# Side-chain replacements in a minibinder against a putative pterin-4-alpha-carbinolamine dehydratase

The target is a putative pterin-4-alpha-carbinolamine dehydratase from bacteria, or possibly one domain of it. Its binding site combines the edge of a strand, the face of a helix and nearby loops.

Target sequence: MTLKEKTCIPCKEGIDPLQKEHYSPLLSQLEHGWNVVDEKYLEKTFLFKNFEIALEFTNRIGEIAENEGHHPDIFLSWGKVVVTLFTHKINGLSESDFILASKLEAPFQECQN

Starting minibinder, 64 residues: GFLARDARIIIEDDGEDGEDRGSIEVVFRPEDAPSEAELRRMARRMLARQRRFMKHARIRIEIR

Here is the predicted structure of the unmutated complex.
């Protein structure tokens, strides 16, 4: 079962965040451009030709996040969307961060057409 | 320049304790910034499309 076929599951309090040896295989399953920052945030910058398309992407990934029950921080500017994923409950990365990230490539490709 | 001002729409979910949260921040450079009325219309349209994501959301509009 690939990451994009999985469903985000709420983290329980007290579970340790994923460390590098555990999140590195998950990161390798994602499309290019995903990076882990400070061993704590999963982040990608998406580029578009104008503001309207970047906004449409923002709206689409917001719907995906709501359906999964796992929400990113989204920074939208002209032609650019920066998505930052982080599990607040454990103050770090969970598998759900990587599952959600894996689902964003489809809307990205659709918005490039 | 110091006369260049950003305009921002900030939508924050103030969700329940320790639960999942998200945010959306939109930044316009001064040369691209819509009017305050247009920013309000845009924010309302975004919130209407994101209502499940943002059902506890606050909206701020900042012009710096």
């Amino acid at each position: 079962m690939t990451l994009k076929e999985k469903t985000c599951i709420p983290c329980k309090e007290g579970i340790d965040p994923l460390q590098k040896e555990h999140y590195s295989p998950l990161l390798s399953q994602l499309e290019h451009g995903w990076n882990v920052v400070d061993e704590k945030y999963l982040e990608k910058t998406f580029l578009f030709k104008n503001f309207e398309i970047a906004l449409e992407f923002t709206n689409r990934i917001g719907e995906i996040a709501e359906n999964e029950g796992h929400h990113p921080d989204i920074f939208l500017s002209w032609g650019k969307v920066v998505v930052t994923l982080f599990t607040h409950k454990i103050n770090g990365l969970s598998e759900s961060d990587f599952i959600l990230a894996s689902k964003l490539e489809a809307p990205f490709q659709e918005c490039q057409n | 320049g110091f006369l260049a001002r950003d305009a921002r729409i900030i939508i924050e979910d103030d969700g329940e304790d320790g639960e999942d949260r998200g945010s959306i921040e939109v930044v316009f450079r001064p040369e691209d910034a819509p009017s305050e009325a247009e920013l309000r219309r845009m924010a309302r349209r975004m919130l209407a499309r994101q209502r499940r994501f943002m059902k506890h959301a606050r909206i701020r509009i900042e012009i710096r």

Target residues are always marked as such below; all others belong to the binder. Initially, the binder's second strand pairs through S23, E25 and V27 with the backbone of target P72, I74 and L76. Its helix lies along target F51, L55, N59 and E66, while loop residues E19 and D20 reach target K89 and H71, respectively.

All structures and outcomes here come from computer prediction, and none has been checked by experiment. Each variant is built from and compared with the parent sequence, meaning the best design so far.

1. What happens when G22L in the loop accompanies E25M in the second strand? Result: predicted binding is weaker, and the parent sequence stays. G22 only grazes target H71, P72 and D73, while E25 pairs with the backbone of target I74 and L76 and rests on target F75. The variant cannot be placed reliably on the target, so its new contacts are unknown.

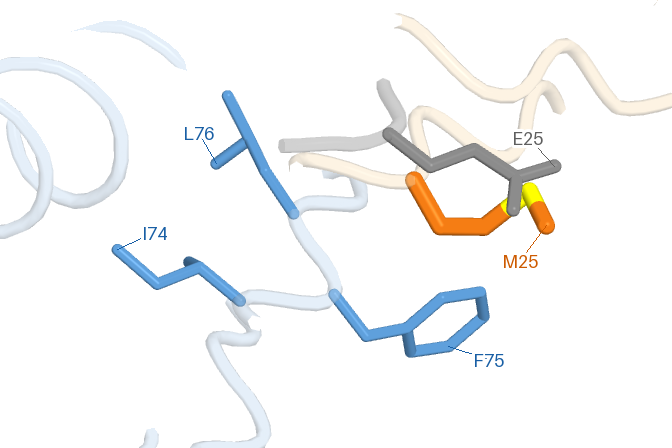
E25M is shown with the old side chain in gray, the new one in orange, and target I74, F75 and L76 in blue. Only one of the repeated predictions is pictured each time, with dashes for its possible hydrogen bonds; the discussion ignores those that don't recur across predictions.

2. How does the binder respond to S23M in the strand and M46E in the helix? Result: it is a poorer predicted binder. In the parent sequence, S23 hydrogen-bonds to target D73 and M46 lies against target L55. No dependable complex emerges, but losing a hydroxyl or bringing charge beside a leucine could each be costly.

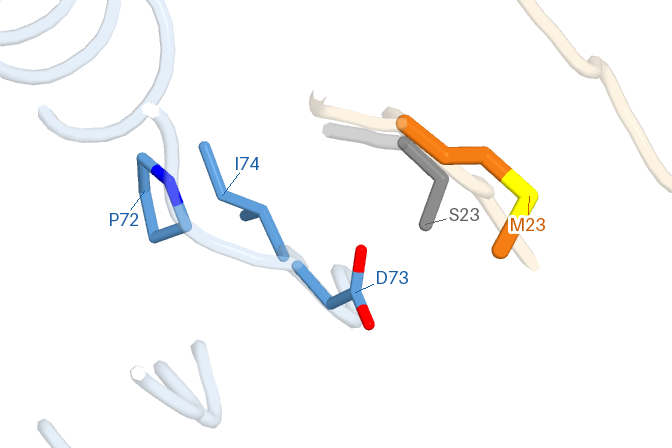
S23M is shown beside target P72, D73 and I74.

3. What follows from F28Y in the strand and R49S in the helix? Result: predicted affinity is lower. F28 meets target F51, and R49 forms a salt bridge with target E56 while touching target N59. Tyrosine adds a polar group to an aromatic contact and serine lacks the charge for the bridge, though the variant's uncertain placement leaves both explanations tentative.

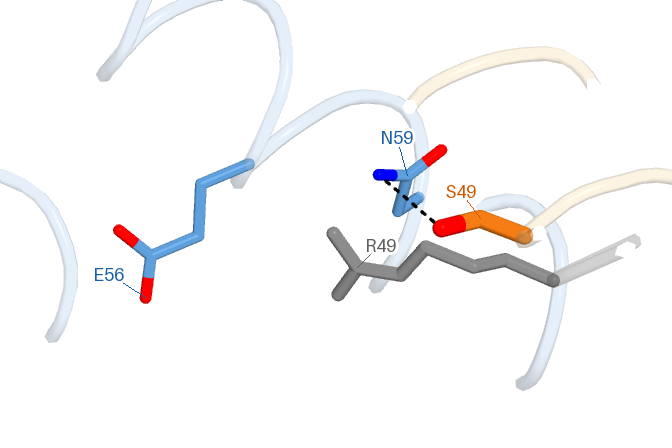
R49S appears with target E56 and N59.

4. What if two acidic residues are shortened, through D20S and E25D? Result: the predicted effect is negative. Loop residue D20 sits against target H70 and H71, hydrogen-bonding to the latter, and E25 lies over target F75. Shorter side chains may not reach these partners, but there is no trustworthy structure to check.

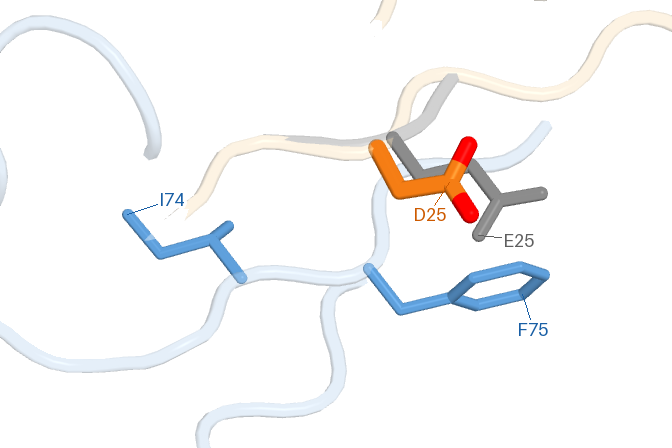
E25D is drawn next to target I74 and F75.

5. How do the larger side chains of G22V and M46Y fare? Result: predicted binding is much weaker, with no clear binding position. Valine could restrict the flexible loop leading into the paired strand, and tyrosine could crowd the spot where M46 meets target L55. Their effects cannot be separated.

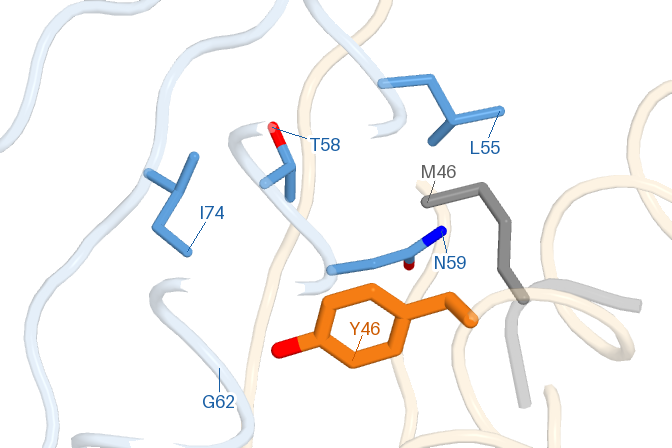
M46Y is shown among target L55, T58, N59, G62 and I74.

6. What comes of D6E in a loop and F53W in the helix? Result: the variant is predicted to bind more tightly and becomes the parent sequence. F53 rests only on target E66, whereas W53 also reaches target G62, H71, P72 and I74 and adds a backbone hydrogen bond with target E66. D20 gains a backbone hydrogen bond with target H71. Position 6 has no lasting contact either way, so the larger ring spanning the target's helix and strand is the likelier cause, although it is not tested alone.

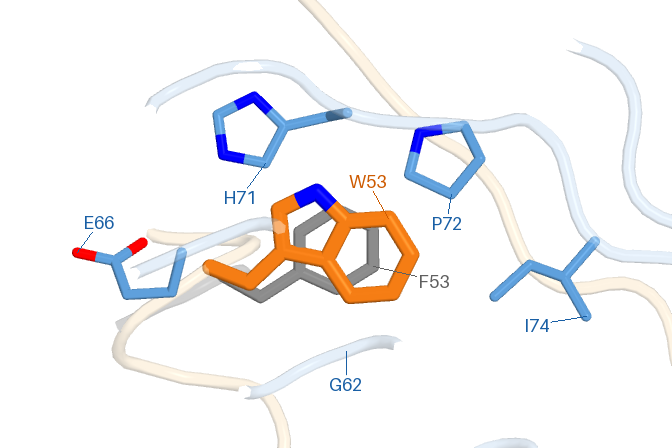
F53W is shown with target G62, E66, H71, P72 and I74.

7. Where do S23F in the strand and Q50R in the helix lead? Result: predicted affinity is far lower. S23 hydrogen-bonds to target D73, and Q50 to target N59. Both new side chains are bulkier and may not fit so close to the target, an inference that the unreliable model of this variant cannot confirm.

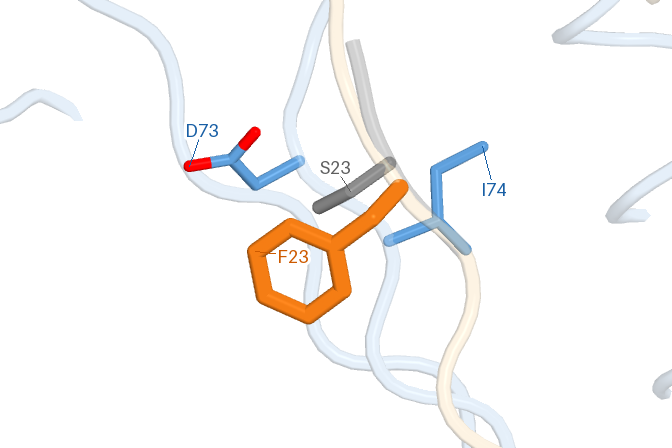
S23F appears beside target D73 and I74.

8. What is the effect of I24L and V26S, both in the second strand? Result: this is a much poorer predicted binder, and its position is unresolved. I24 nestles against target T58 and I74, and V26 against target F51 and L76. Serine puts a polar group into that nonpolar patch, and both replacements remove beta-branching, which generally favors strands. Either feature may matter.

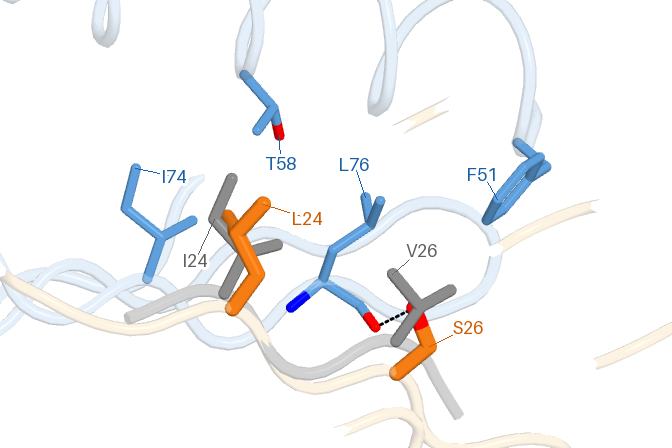
I24L and V26S are drawn with target F51, T58, I74 and L76.

9. How does loop replacement R29S combine with helix replacement W53Y? Result: the variant is predicted to bind more weakly. S29 gives up only a faint contact with target W78. Y53 lies on target E63 and E66, losing the reach of tryptophan to target G62, H71, P72 and I74. That smaller footprint is the more plausible explanation.

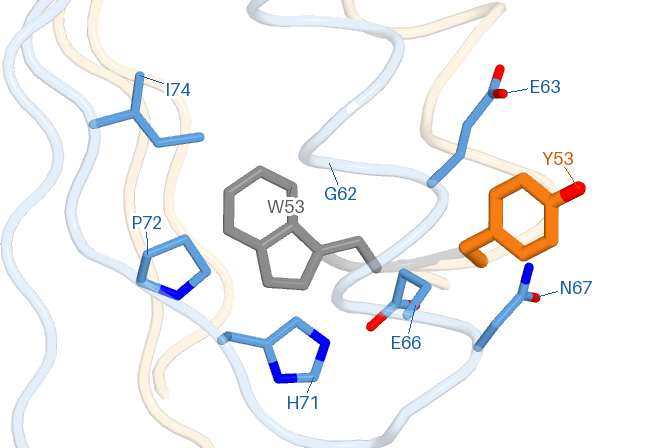
W53Y is shown amid target G62, E63, E66, N67, H71, P72 and I74.

10. What if charged residues turn nonpolar, through E25F and R52M? Result: predicted binding is weaker, and the modelled arrangement is doubtful. In the parent sequence, E25 leans on target F75 and helix residue R52 on target E66. Methionine removes a positive charge beside that acid, which may contribute, and any benefit from an aromatic neighbor for target F75 goes unseen.

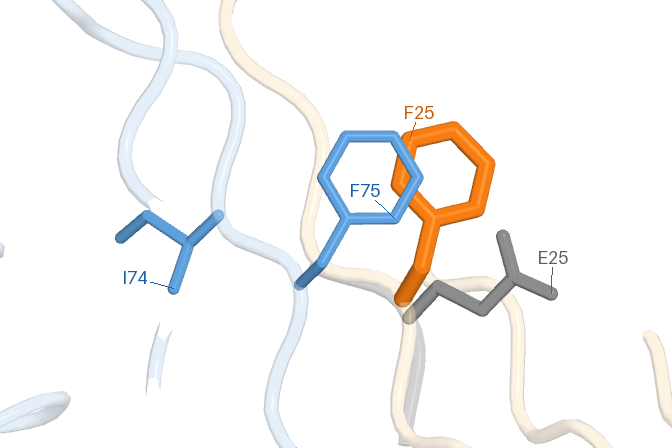
E25F appears alongside target I74 and F75.

11. What do F28R and R49L do together? Result: the predicted effect is strongly negative. The aromatic partner of target F51 becomes charged, while the arginine near target E56 and N59 becomes nonpolar. Both look like chemical mismatches, although the new contacts cannot be read with confidence.

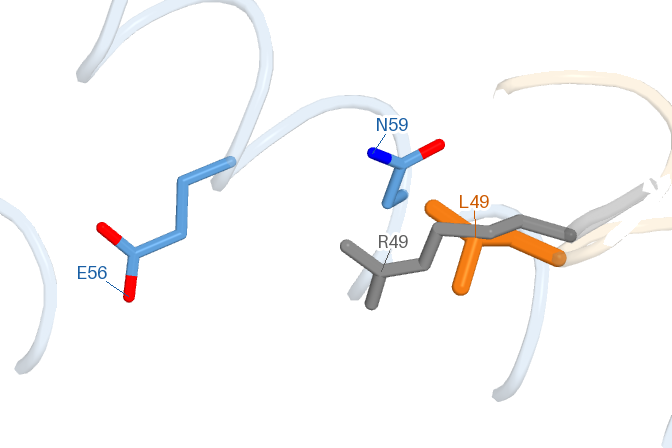
R49L is drawn near target E56 and N59.

12. How does the helix take R44E and M46I? Result: predicted affinity is about the same, and the parent sequence is retained. Position 44 has no persistent contact with either charge, and I46 rests on target L55 as methionine does. D20 loses a hydrogen bond to the backbone of target H71. Isoleucine seems an adequate nonpolar substitute.

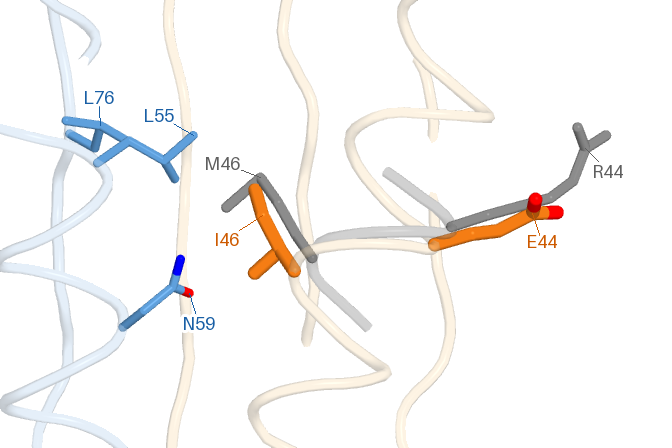
M46I and R44E are shown with target L55, N59 and L76.

13. What happens when the strand carries E25R and V26A? Result: the variant is predicted to bind far more weakly, without a settled placement. Alanine offers less surface than V26 to target F51 and L76, and arginine reverses the charge over target F75. Together with variant 8, this hints that valine's nonpolar bulk matters, though neither variant isolates it.

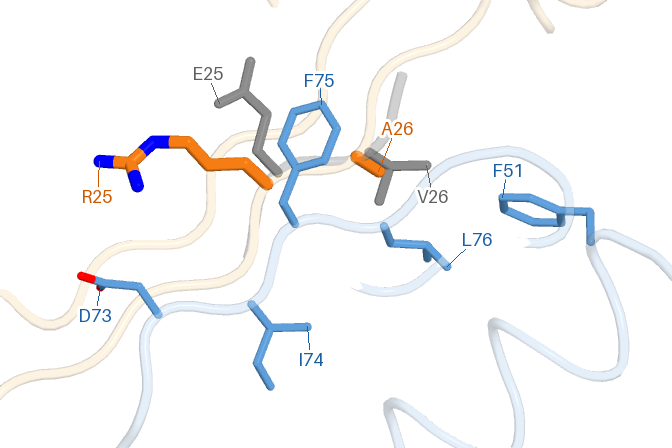
E25R and V26A appear with target F51, D73, I74, F75 and L76.

14. What if I24L and W53Y are paired with each other? Result: predicted affinity is lower. I24 and W53 both touch target I74, so this variant alters that patch from the binder's strand and helix at once. W53Y still gives a defined complex in variant 9 but does not here, suggesting that leucine adds a disturbance of its own.

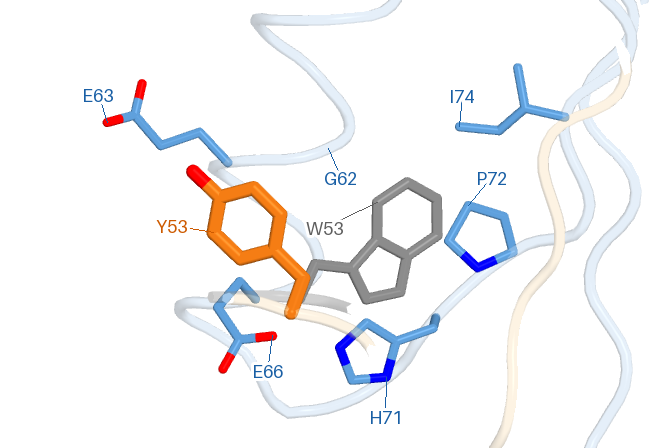
W53Y is drawn among target G62, E63, E66, H71, P72 and I74.

15. How does S23M behave alongside M46V? Result: the variant is a poorer predicted binder, with uncertain contacts. Unlike the glutamate in variant 2, valine keeps the position facing target L55 nonpolar. Suspicion therefore falls on the shared S23M, which removes the hydroxyl near target D73, although valine could also be too short.

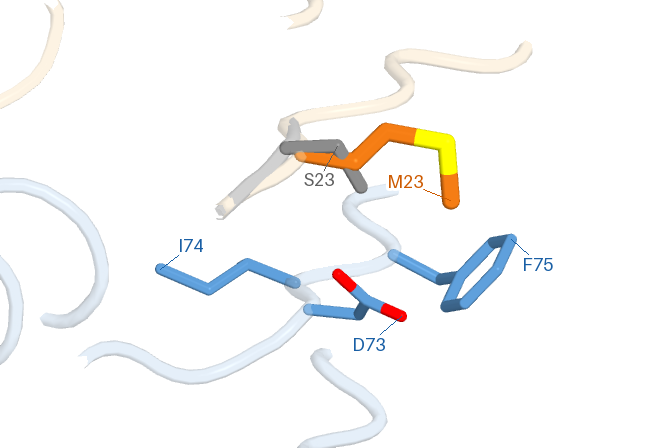
S23M appears next to target D73, I74 and F75.

16. What follows from D20F in the loop and E25R in the strand? Result: predicted binding is much weaker. D20 hydrogen-bonds with target H70 and H71, and a phenylalanine side chain cannot form comparable bonds. E25R, over target F75, also features in the large drop of variant 13. With no credible complex to inspect, either could be responsible.

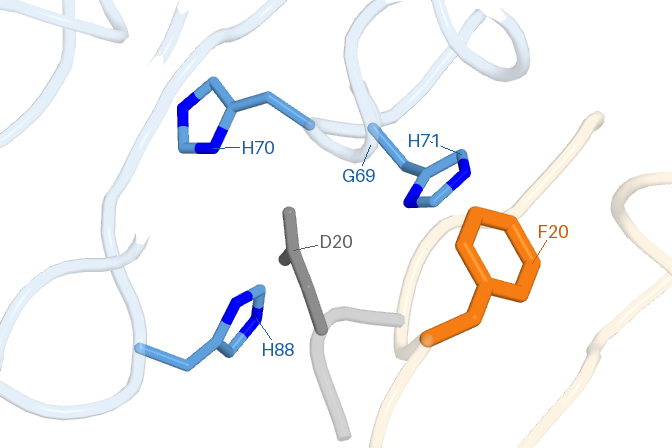
D20F is shown with target G69, H70, H71 and H88.

17. What comes of Q50N in the helix and M54L in the loop just after it? Result: predicted affinity is far higher, and this variant becomes the parent sequence. N50 gives up the hydrogen bond to target N59 and only brushes target G62 and E63, while position 54 has no stable contact before or after. Elsewhere, W53 gains a hydrogen bond to the backbone of target G62, R21 meets target H88, and D20 trades hydrogen bonds with target H71 for one to the backbone of target K89. M46 eases away from target L55. The replaced residues' own contacts do not explain the gain; the binder may be seated somewhat differently.

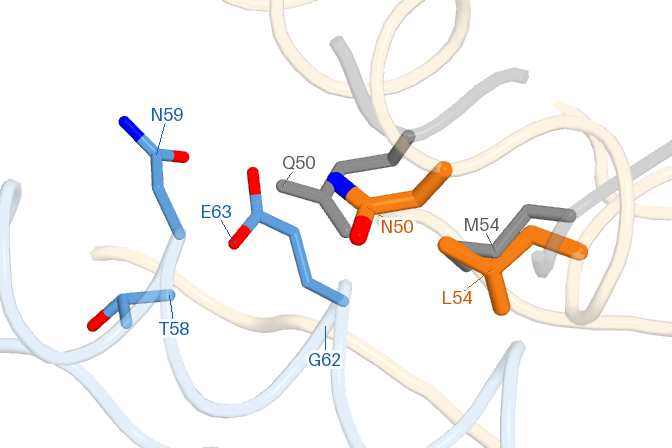
Q50N and M54L are drawn with target T58, N59, G62 and E63.

18. How do E19D in the loop and R52E in the helix fare? Result: the variant is a much poorer predicted binder. E19 skims target H88, whereas D19 lies against target K89. R52 forms a salt bridge with target E66, but E52 puts a negative charge beside that same acid, making repulsion a likely cause. The hydrogen bonds from D20 to target K89 and from W53 to target G62 also disappear, as does the contact of R29 with target W78.

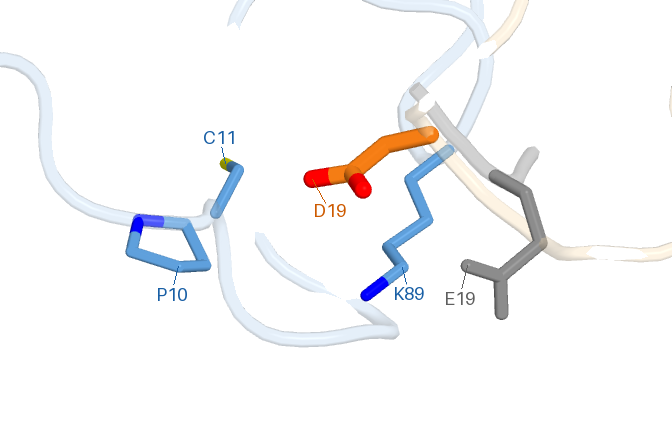
E19D is shown near target P10, C11 and K89, with the old binder superimposed on the new pose.

19. What is the effect of D14F in a loop together with M46I? Result: predicted binding is essentially unchanged, so the parent sequence stays. Position 14 has no regular target partner in either form. I46 sits more firmly on target L55, I24 gains contact with target T58, and D20 shifts its hydrogen bonding from target K89 to target H70 and H71, while R29 leaves target W78. These gains and losses may cancel.

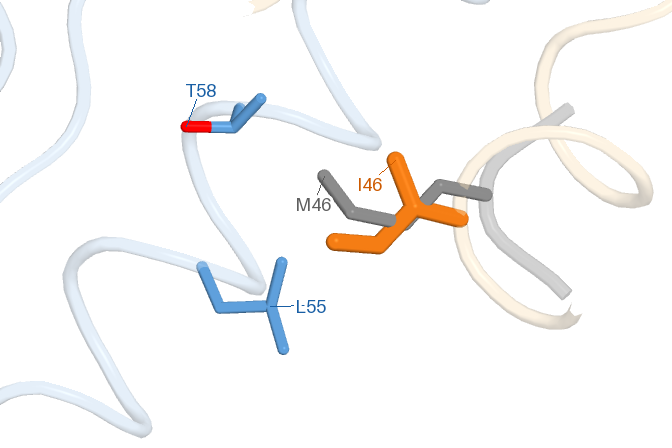
M46I appears beside target L55 and T58.

The best design overall is variant 17, which carries D6E, Q50N, F53W and M54L. It is predicted to bind far more tightly than the starting design, and its interface is modelled with confidence.

Final sequence: GFLAREARIIIEDDGEDGEDRGSIEVVFRPEDAPSEAELRRMARRMLARNRRWLKHARIRIEIR

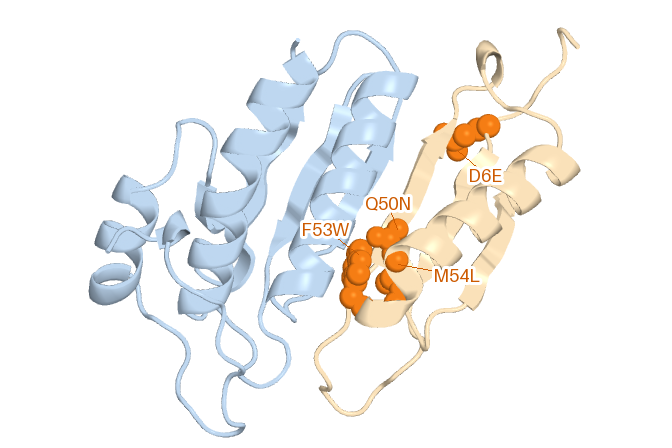
The whole final complex shows the target in pale blue, the binder in pale orange, and side chains that differ from the start as orange spheres.

The predictions favor a binder whose strand pairs with target P72, I74 and L76 through the backbone of positions 23, 25 and 27. Along that strand, they favor small, polar S23 beside target D73, E25 and V27 over target F75, and nonpolar I24, V26 and F28 against the patch formed by target I74, L76 and F51. In the preceding loop, D20 supplies hydrogen bonds to the backbone of target H88 and K89.

On the helix, the preferred arrangement has tryptophan at 53 spanning the target's helix and strand, a positive charge at 52 beside target E66, and R49 against target N59. N50 and L54 are favored as a pair. Position 46 accepts methionine or isoleucine, and positions 14 and 44, which lack steady contacts, appear tolerant.

The predictions argue against bulk at 23, a smaller or polar residue at 26, a smaller ring at 53, charge against the nonpolar patch and an acid facing target E66. Every variant that alters G22 or the paired strand has lower predicted affinity. Because replacements always come in pairs, each preference at a single position remains an inference.